The starting design is an antibody Fv that sits against a bacterial addiction module toxin of the HicA family, with its heavy and light chains meeting around one target loop.

Target sequence: MNTKEILRILKREGWKEIRRKGSHVQLKHEDKPGLVTVPHPKRDLPAGTLRSIERQSGLRLRSR

Starting design: VH: QVQLQESGPGLVKPSETLSLTCAVSGYSISNMPALGWIRQPPGKGLEWIGSIYLSGSTYYNPSLKSRVTISVDTSKNQFSLKLSSVTAADTAVYYCAGNPQGKPGIINWGQGTLVTVSS VL: QSVLTQPPSVSAAPGQKVTISCSGSSSNIGLADVSWYQQLPGTAPKKLIYDSSKRLSGIPDRFSGSKSGTSATLGITGLQTGDEADYYCGTVDGNNDLVFGGGTKLEIK

In silico complex, binder last:
Amino acid sequence: MNTKEILRILKREGWKEIRRKGSHVQLKHEDKPGLVTVPHPKRDLPAGTLRSIERQSGLRLRSR
Amino acid sequence: QVQLQESGPGLVKPSETLSLTCAVSGYSISNMPALGWIRQPPGKGLEWIGSIYLSGSTYYNPSLKSRVTISVDTSKNQFSLKLSSVTAADTAVYYCAGNPQGKPGIINWGQGTLVTVSS
Amino acid sequence: QSVLTQPPSVSAAPGQKVTISCSGSSSNIGLADVSWYQQLPGTAPKKLIYDSSKRLSGIPDRFSGSKSGTSATLGITGLQTGDEADYYCGTVDGNNDLVFGGGTKLEIK
């Protein structure tokens, strides 16, 4: 799964990009605590990075 | 028809642990990325207690953090709140709330349950 | 004392319009969007507005929201006696913890 798709899913779930720090996009949600960080752009995320995004967002992100 | 319902003792003695369960019906909590607890002292405003993600990540209000535990039991379609060492200041209506996946945040709230802390 | 400041109360006659303000800072409303909640007497809060300006399904278009700088505003037009309630804004603070405004009581006179 590429980071363009992950960012699209996060935005659909209400996460808003607040800044880019180097190659990382940071997102906040107005009623979900914490911060989601996505390394972007990437074509194929390592499984560990994908799991980190899942932990930060609460979402289950499927891989193909 | 997602419904959230709080349950637990309405009266808790000072220094004891307040324990509440939120039962979810009409929807699987496996499809609720975020679950939370909010309280409201009588006649006062809303206070976020904490949230739990299905991933197991927990976030607690810093003012309560040392006394709060939130957990999920997906097999029972329930999640819970424990607040230890309560005082009269913890008297409030307690709400559970949830965010169905694909919806714009936390939109499902329980009816609320009053918990009174008194000797 | 709330991180998000709302007037304690507002009032208006039926059919009129009110606005309810929510003042925050560059670390909360300046970065994050705002939700608005209605709490009718004796009931749980109900989310009206998300993303600062979008209504949830089933919310009449006489409810509106906006955000500018570090403040957000809830607008209600065509006031009805059933709108008498407490209204809360909510967002995340600079530590990404959830915060609510102190609430505004709307009285319909």
């Amino acid at each position: 799964m590429n980071t363009k798709e992950i960012l699209r899913i996060l935005k659909r779930e209400g996460w808003k990009e607040i800044r880019r720090k180097g190659s990382h996009v940071q997102l906040k949600h107005e009623d979900k605590p914490g911060l989601v960080t996505v390394p972007h752009p990437k074509r194929d995320l390592p499984a560990g990075t994908l799991r980190s995004i899942e932990r930060q967002s609460g979402l289950r992100l499927r891989s193909r | 028809q997602v419904q959230l319902q709080e349950s637990g003792p309405g009266l808790v003695k000072p220094s004891e642990t307040l324990s509440l369960t939120c039962a979810v019906s009409g929807y699987s909590i496996s499809n609720m990325p975020a679950l939370g607890w909010i309280r409201q002292p009588p006649g006062k405003g809303l206070e976020w207690i904490g949230s739990i993600y299905l991933s197991g990540s927990t976030y607690y209000n810093p003012s309560l953090k040392s006394r709060v535990t939130i957990s999920v039991d997906t097999s029972k379609n329930q999640f819970s709140l424990k607040l230890s060492s309560v005082t009269a200041a913890d008297t409030a209506v307690y709400y559970c709330a949830g965010n169905p996946q694909g919806k714009p945040g936390i939109i499902n709230w329980g009816q609320g349950t009053l918990v009174t802390v008194s000797s | 004392q709330s991180v998000l400041t709302q007037p304690p109360s507002v009032s208006a006659a039926p059919g009129q319009k009110v606005t309810i303000s929510c003042s925050g800072s560059s670390s909360n409303i300046g970065l994050a969007d705002v939700s608005w909640y209605q709490q009718l007497p004796g009931t749980a809060p109900k989310k009206l507005i998300y993303d600062s300006s979008k209504r949830l399904s089933g919310i009449p278009d006489r409810f509106s929201g906006s955000k500018s700088g570090t403040s957000a505003t809830l607008g209600i037009t065509g006031l009805q006696t059933g709108d008498e309630a407490d209204y809360y804004c909510g967002t995340v603070d600079g530590n990404n913890d959830l915060v609510f405004g102190g609430g505004t009581k709307l009285e319909i006179k």

All structures and binding changes here are computed predictions, not experimental observations. Numbering is sequential along each chain, not by an antibody scheme; binder residues are marked heavy or light, and all others are the target's.

The target's stretch from Lys28 to Gly34 is central. Its Glu30 hydrogen-bonds to light Ser35, Asp31 forms a salt bridge with light Lys47, and Pro33 nestles among heavy Trp48, Ser51, Tyr53 and Tyr59. Heavy CDR-H2 also reaches the target helix around Arg55.

Light Asp51 makes a backbone hydrogen bond to target Glu30 but puts a like charge beside it. Is light D51N worth making? Not for binding; no change is expected. The bond stays, and removing the charge apparently offers no net benefit. The starting design is retained.

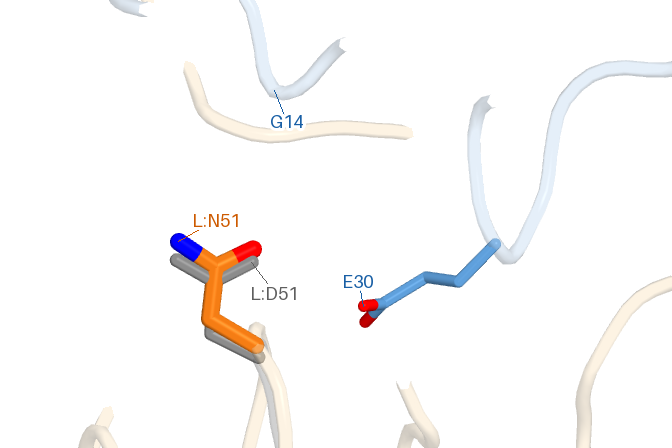
Light D51N is shown near target Gly14 and Glu30, with the old side chain gray, the new one orange and target residues blue. Here and below, any dashes link polar atoms that lie close in one sampled model; the text counts only contacts that most of the models share.

Heavy Leu54 grazes target Gly58, while heavy Asn99 packs against and hydrogen-bonds to Lys32. Does heavy L54Q with heavy N99Q favour or disfavour binding? It favours predicted binding, giving the best design so far. Heavy Gln54 brushes Gly58 and Arg60, heavy Gln99 adds a hydrogen bond to Glu13, and heavy Pro104 gains a backbone bond to His29. The extra polar contacts may help, though this candidate cannot separate the substitutions.

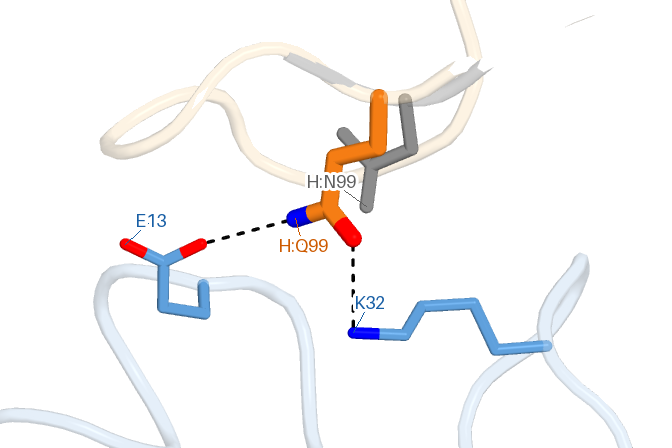
Heavy N99Q is shown with target Glu13 and Lys32.

Heavy Gly105 skims target Glu13, His29 and Asp31, and light Leu98 lies against Asp31, Lys32 and Pro33. Would heavy G105N with light L98I help or hurt? Help, by prediction, and both carry forward. Light Ile98 keeps the same partners, while heavy Asn105 has no lasting contact. Nearby, heavy Pro104 now packs against Glu13 and heavy Ile107 against Asp31, though heavy Gln99 and Pro104 lose their hydrogen bonds to the target. CDR-H3 may be settling into a closer fit.

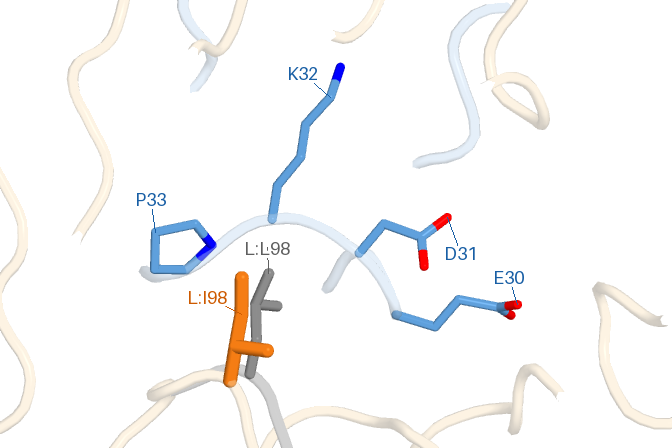
Light L98I is shown with target Glu30, Asp31, Lys32 and Pro33.

Light Tyr50 and Thr91 only just reach target Glu30. Is light Y50I with light T91I worthwhile? Probably not; binding is predicted to fall sharply, and the pair is dropped. Both isoleucines still graze Glu30, but Asp31 loses its hydrogen bond from light Ser35 and its packing with light Ile98. One or both substitutions may distort the surface that holds this acidic loop.

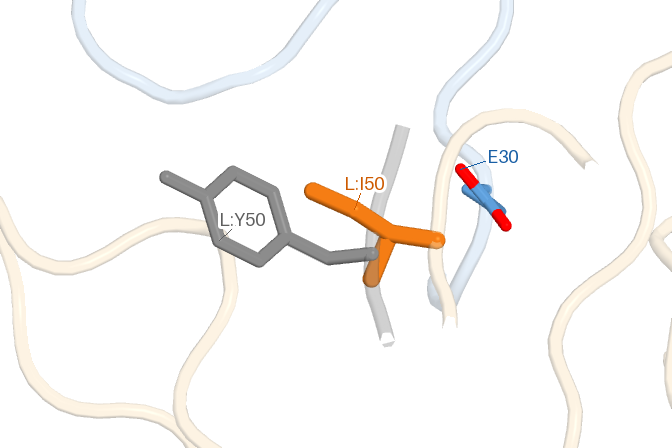
Light Y50I is shown with target Glu30.

Light Ala32, in CDR-L1, makes no consistent target contact. Does light A32V favour or disfavour binding? It favours modelled binding and joins the best design so far. The valine rests against target Lys28 and Glu30, so its two extra methyl groups probably fill space that alanine leaves open.

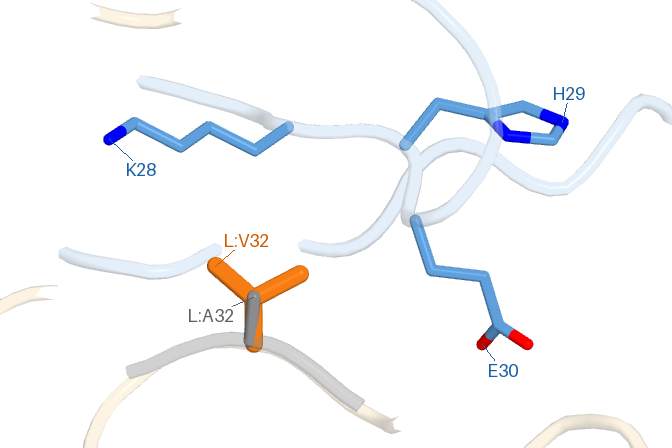
Light A32V is shown with target Lys28, His29 and Glu30.

Heavy Ser57 hydrogen-bonds to the backbone of target Arg55, and heavy Tyr59 covers Pro33 and Gly34. Would heavy S57A with heavy Y59N help or hurt? Neither, really, in the prediction, so they are not kept. Heavy Ala57 touches Arg55 and heavy Asn59 still meets Pro33, suggesting that the lost bond and aromatic ring are dispensable.

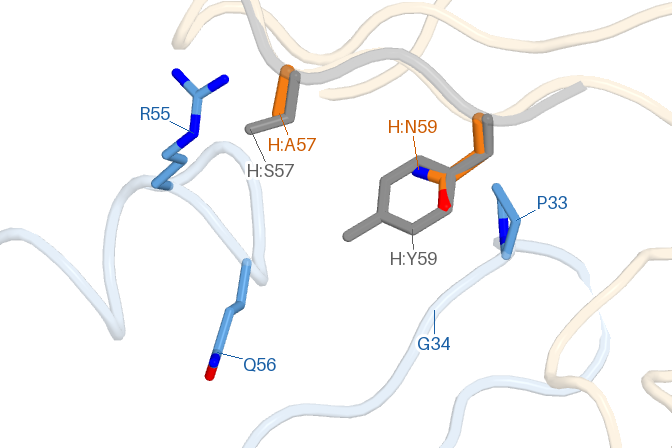
Heavy Y59N and S57A are shown with target Pro33, Gly34, Arg55 and Gln56.

Heavy Leu35, in CDR-H1, has no regular target partner, while light Val32 meets Lys28 and Glu30. Is heavy L35R with light V32F worth it? Probably not; weaker binding is predicted, and the candidate is set aside. Light Phe32 reaches Ile18 and Lys28 but leaves Glu30, and heavy Arg35 finds no stable partner. Despite new hydrogen bonds elsewhere, the ring may fit poorly, or the arginine may disturb the antibody's own packing.

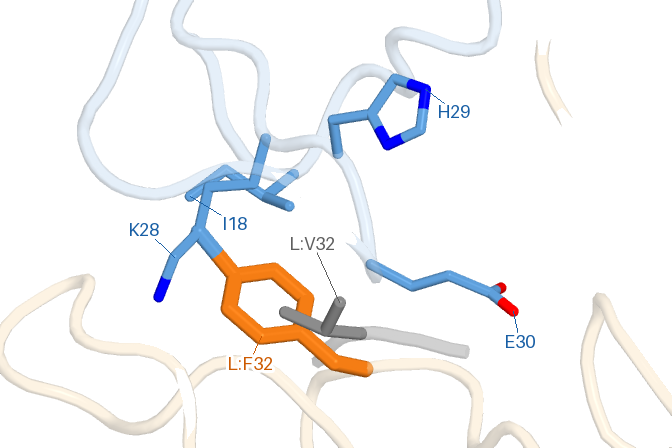
Light V32F is shown with target Ile18, Lys28, His29 and Glu30.

Heavy S57W and Y59S replace the serine bonded to target Arg55 and the tyrosine over Pro33 and Gly34. Does the pair favour or disfavour binding? It is predicted to do neither and is not adopted. Heavy Trp57 spans Pro33, Gly34 and Arg55, while heavy Ser59 touches Pro33. The new ring may simply stand in for the old one.

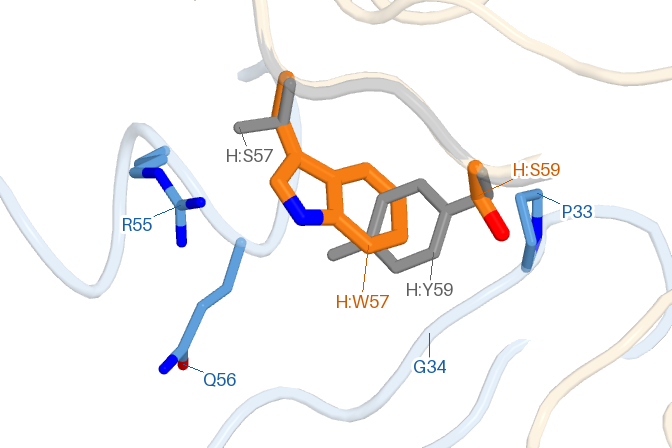
Heavy S57W and Y59S are shown with target Pro33, Gly34, Arg55 and Gln56.

Heavy Ser30 brushes target Arg60, and heavy Gln99 leans on Lys32. Would heavy S30T with heavy Q99N help or hurt? Neither, as computed, so the best design so far stands. Heavy Thr30 makes a backbone hydrogen bond to Arg60 and heavy Asn99 bonds to Lys32, but heavy Gln54 stops packing against Arg60. These changes may cancel.

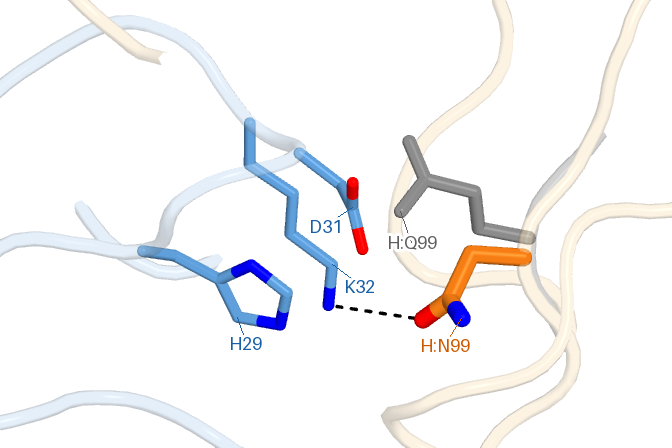
Heavy Q99N is shown with target His29, Asp31 and Lys32.

Given the faint contact between heavy Ser30 and target Arg60, is heavy S30K worth making? Not for binding; no change is expected, and serine stays. The lysine forms no persistent contact, so its charge probably stays clear of the arginine.

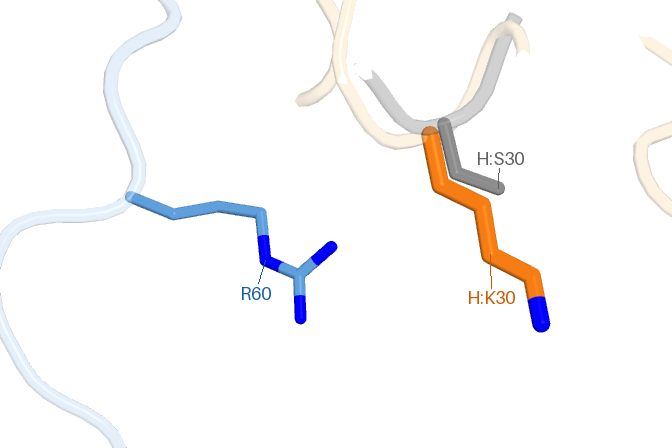
Heavy S30K is shown with target Arg60.

Heavy Ser57 bonds to the backbone of target Arg55, and light Asn96 hydrogen-bonds to Lys28 and Gly34. Does heavy S57E with light N96Q favour or disfavour binding? Neither is predicted, and the pair is left out. Heavy Glu57 forms a salt bridge with Arg55. Light Gln96 keeps the backbone bond to Gly34 and reaches Leu35, but loses the Lys28 bond. Gain and loss may balance, or the bridge may barely repay the cost of shedding water.

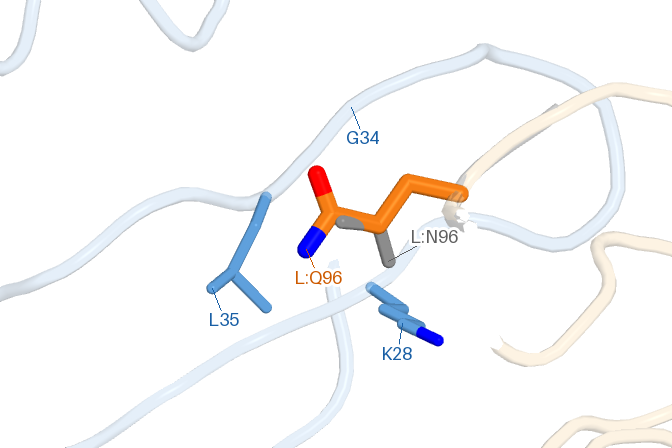
Light N96Q is shown with target Lys28, Gly34 and Leu35.

Heavy Ala34 sits against target Lys32, and light Val32 against Lys28 and Glu30. Would heavy A34Y with light V32N help or hurt? Hurt, with a large predicted loss, so neither is kept. Heavy Tyr34 contacts Lys32 and Pro33, while light Ile98 loses Lys32. Light Asn32 keeps Lys28 but trades Glu30 packing for a hydrogen bond to the His29 backbone. Crowding by tyrosine, loss of valine's nonpolar surface, or both could be responsible.

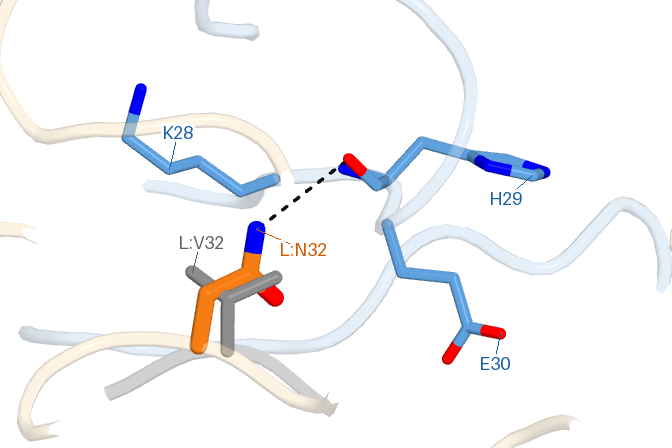
Light V32N is shown with target Lys28, His29 and Glu30.

Light Ile98 lines target Asp31, Lys32 and Pro33. Is light I98K worthwhile? Not for binding, which is expected to stay level, so isoleucine remains. The lysine forms a salt bridge with Asp31 and bonds to the Glu30 backbone, perhaps only making up for lost packing against Lys32 and Pro33.

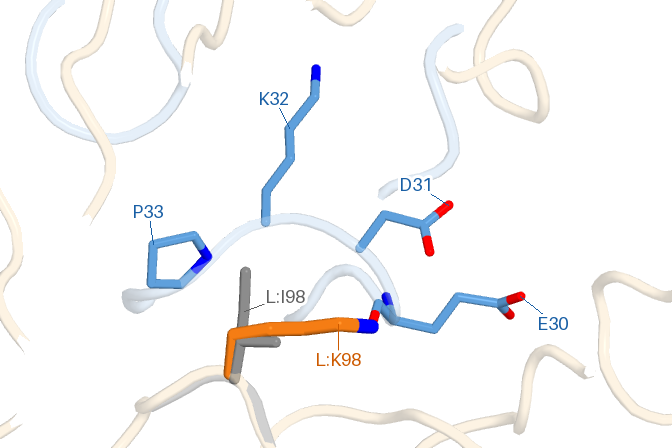
Light I98K is shown with target Glu30, Asp31, Lys32 and Pro33.

Heavy Ser55 touches target Arg55 and hydrogen-bonds to its backbone. Does heavy S55G favour or disfavour binding? It does neither in the model and is not carried forward. Glycine gives up those contacts while heavy Gln54 gains packing against Gly58, suggesting that the serine's contribution is small or easily replaced.

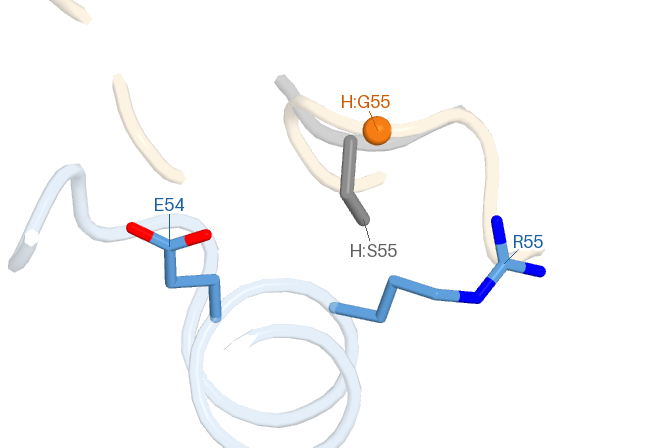
Heavy S55G is shown with target Glu54 and Arg55.

Heavy Gln99 rests on target Lys32. Would heavy Q99N alone help or hurt? Neither, really; predicted binding is similar, and glutamine stays. Asparagine also packs against Lys32, so the longer side chain seems unnecessary in this background, even though it arrived in an improving pair.

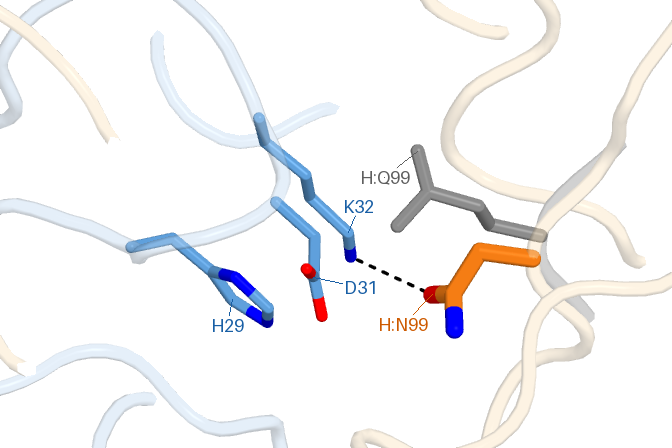
Heavy Q99N is shown with target His29, Asp31 and Lys32.

The best design overall is the fifth candidate, which carries heavy L54Q, N99Q and G105N with light A32V and L98I. It is predicted to bind far better than the start, and its interface is modelled with confidence.

Final design: VH: QVQLQESGPGLVKPSETLSLTCAVSGYSISNMPALGWIRQPPGKGLEWIGSIYQSGSTYYNPSLKSRVTISVDTSKNQFSLKLSSVTAADTAVYYCAGQPQGKPNIINWGQGTLVTVSS VL: QSVLTQPPSVSAAPGQKVTISCSGSSSNIGLVDVSWYQQLPGTAPKKLIYDSSKRLSGIPDRFSGSKSGTSATLGITGLQTGDEADYYCGTVDGNNDIVFGGGTKLEIK

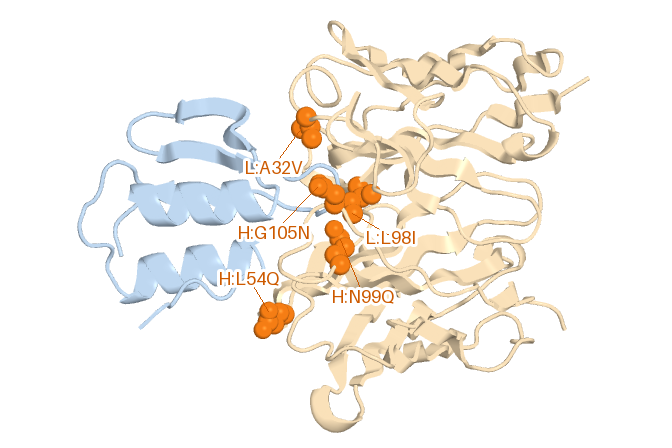
The whole final complex is shown with the target pale blue, the binder pale orange and side chains that differ from the start as orange spheres.

The predictions favour a close fit around the target's Lys28 to Gly34. Its acidic Glu30 and Asp31 are met by hydroxyls from light Ser35 and Tyr37 and the positive charge of light Lys47. Its Lys32 and Pro33 lie against a largely nonpolar surface that includes heavy Ala34, Trp48 and Tyr53 and light Ile98, though lysine serves about as well at light 98. The clearest single preference is a compact nonpolar side chain, valine, at light 32. Glutamine at heavy 54 and asparagine at heavy 105 are supported only as members of pairs.

Heavy 30, 55, 57 and 59 tolerate the replacements tried, and candidates that add salt bridges bring no predicted gain. The predictions argue against isoleucines at light 50 and 91 together, and against pairing a large residue at heavy 34 or a charged one at heavy 35 with the loss of light Val32, although the blame within each pair remains unresolved.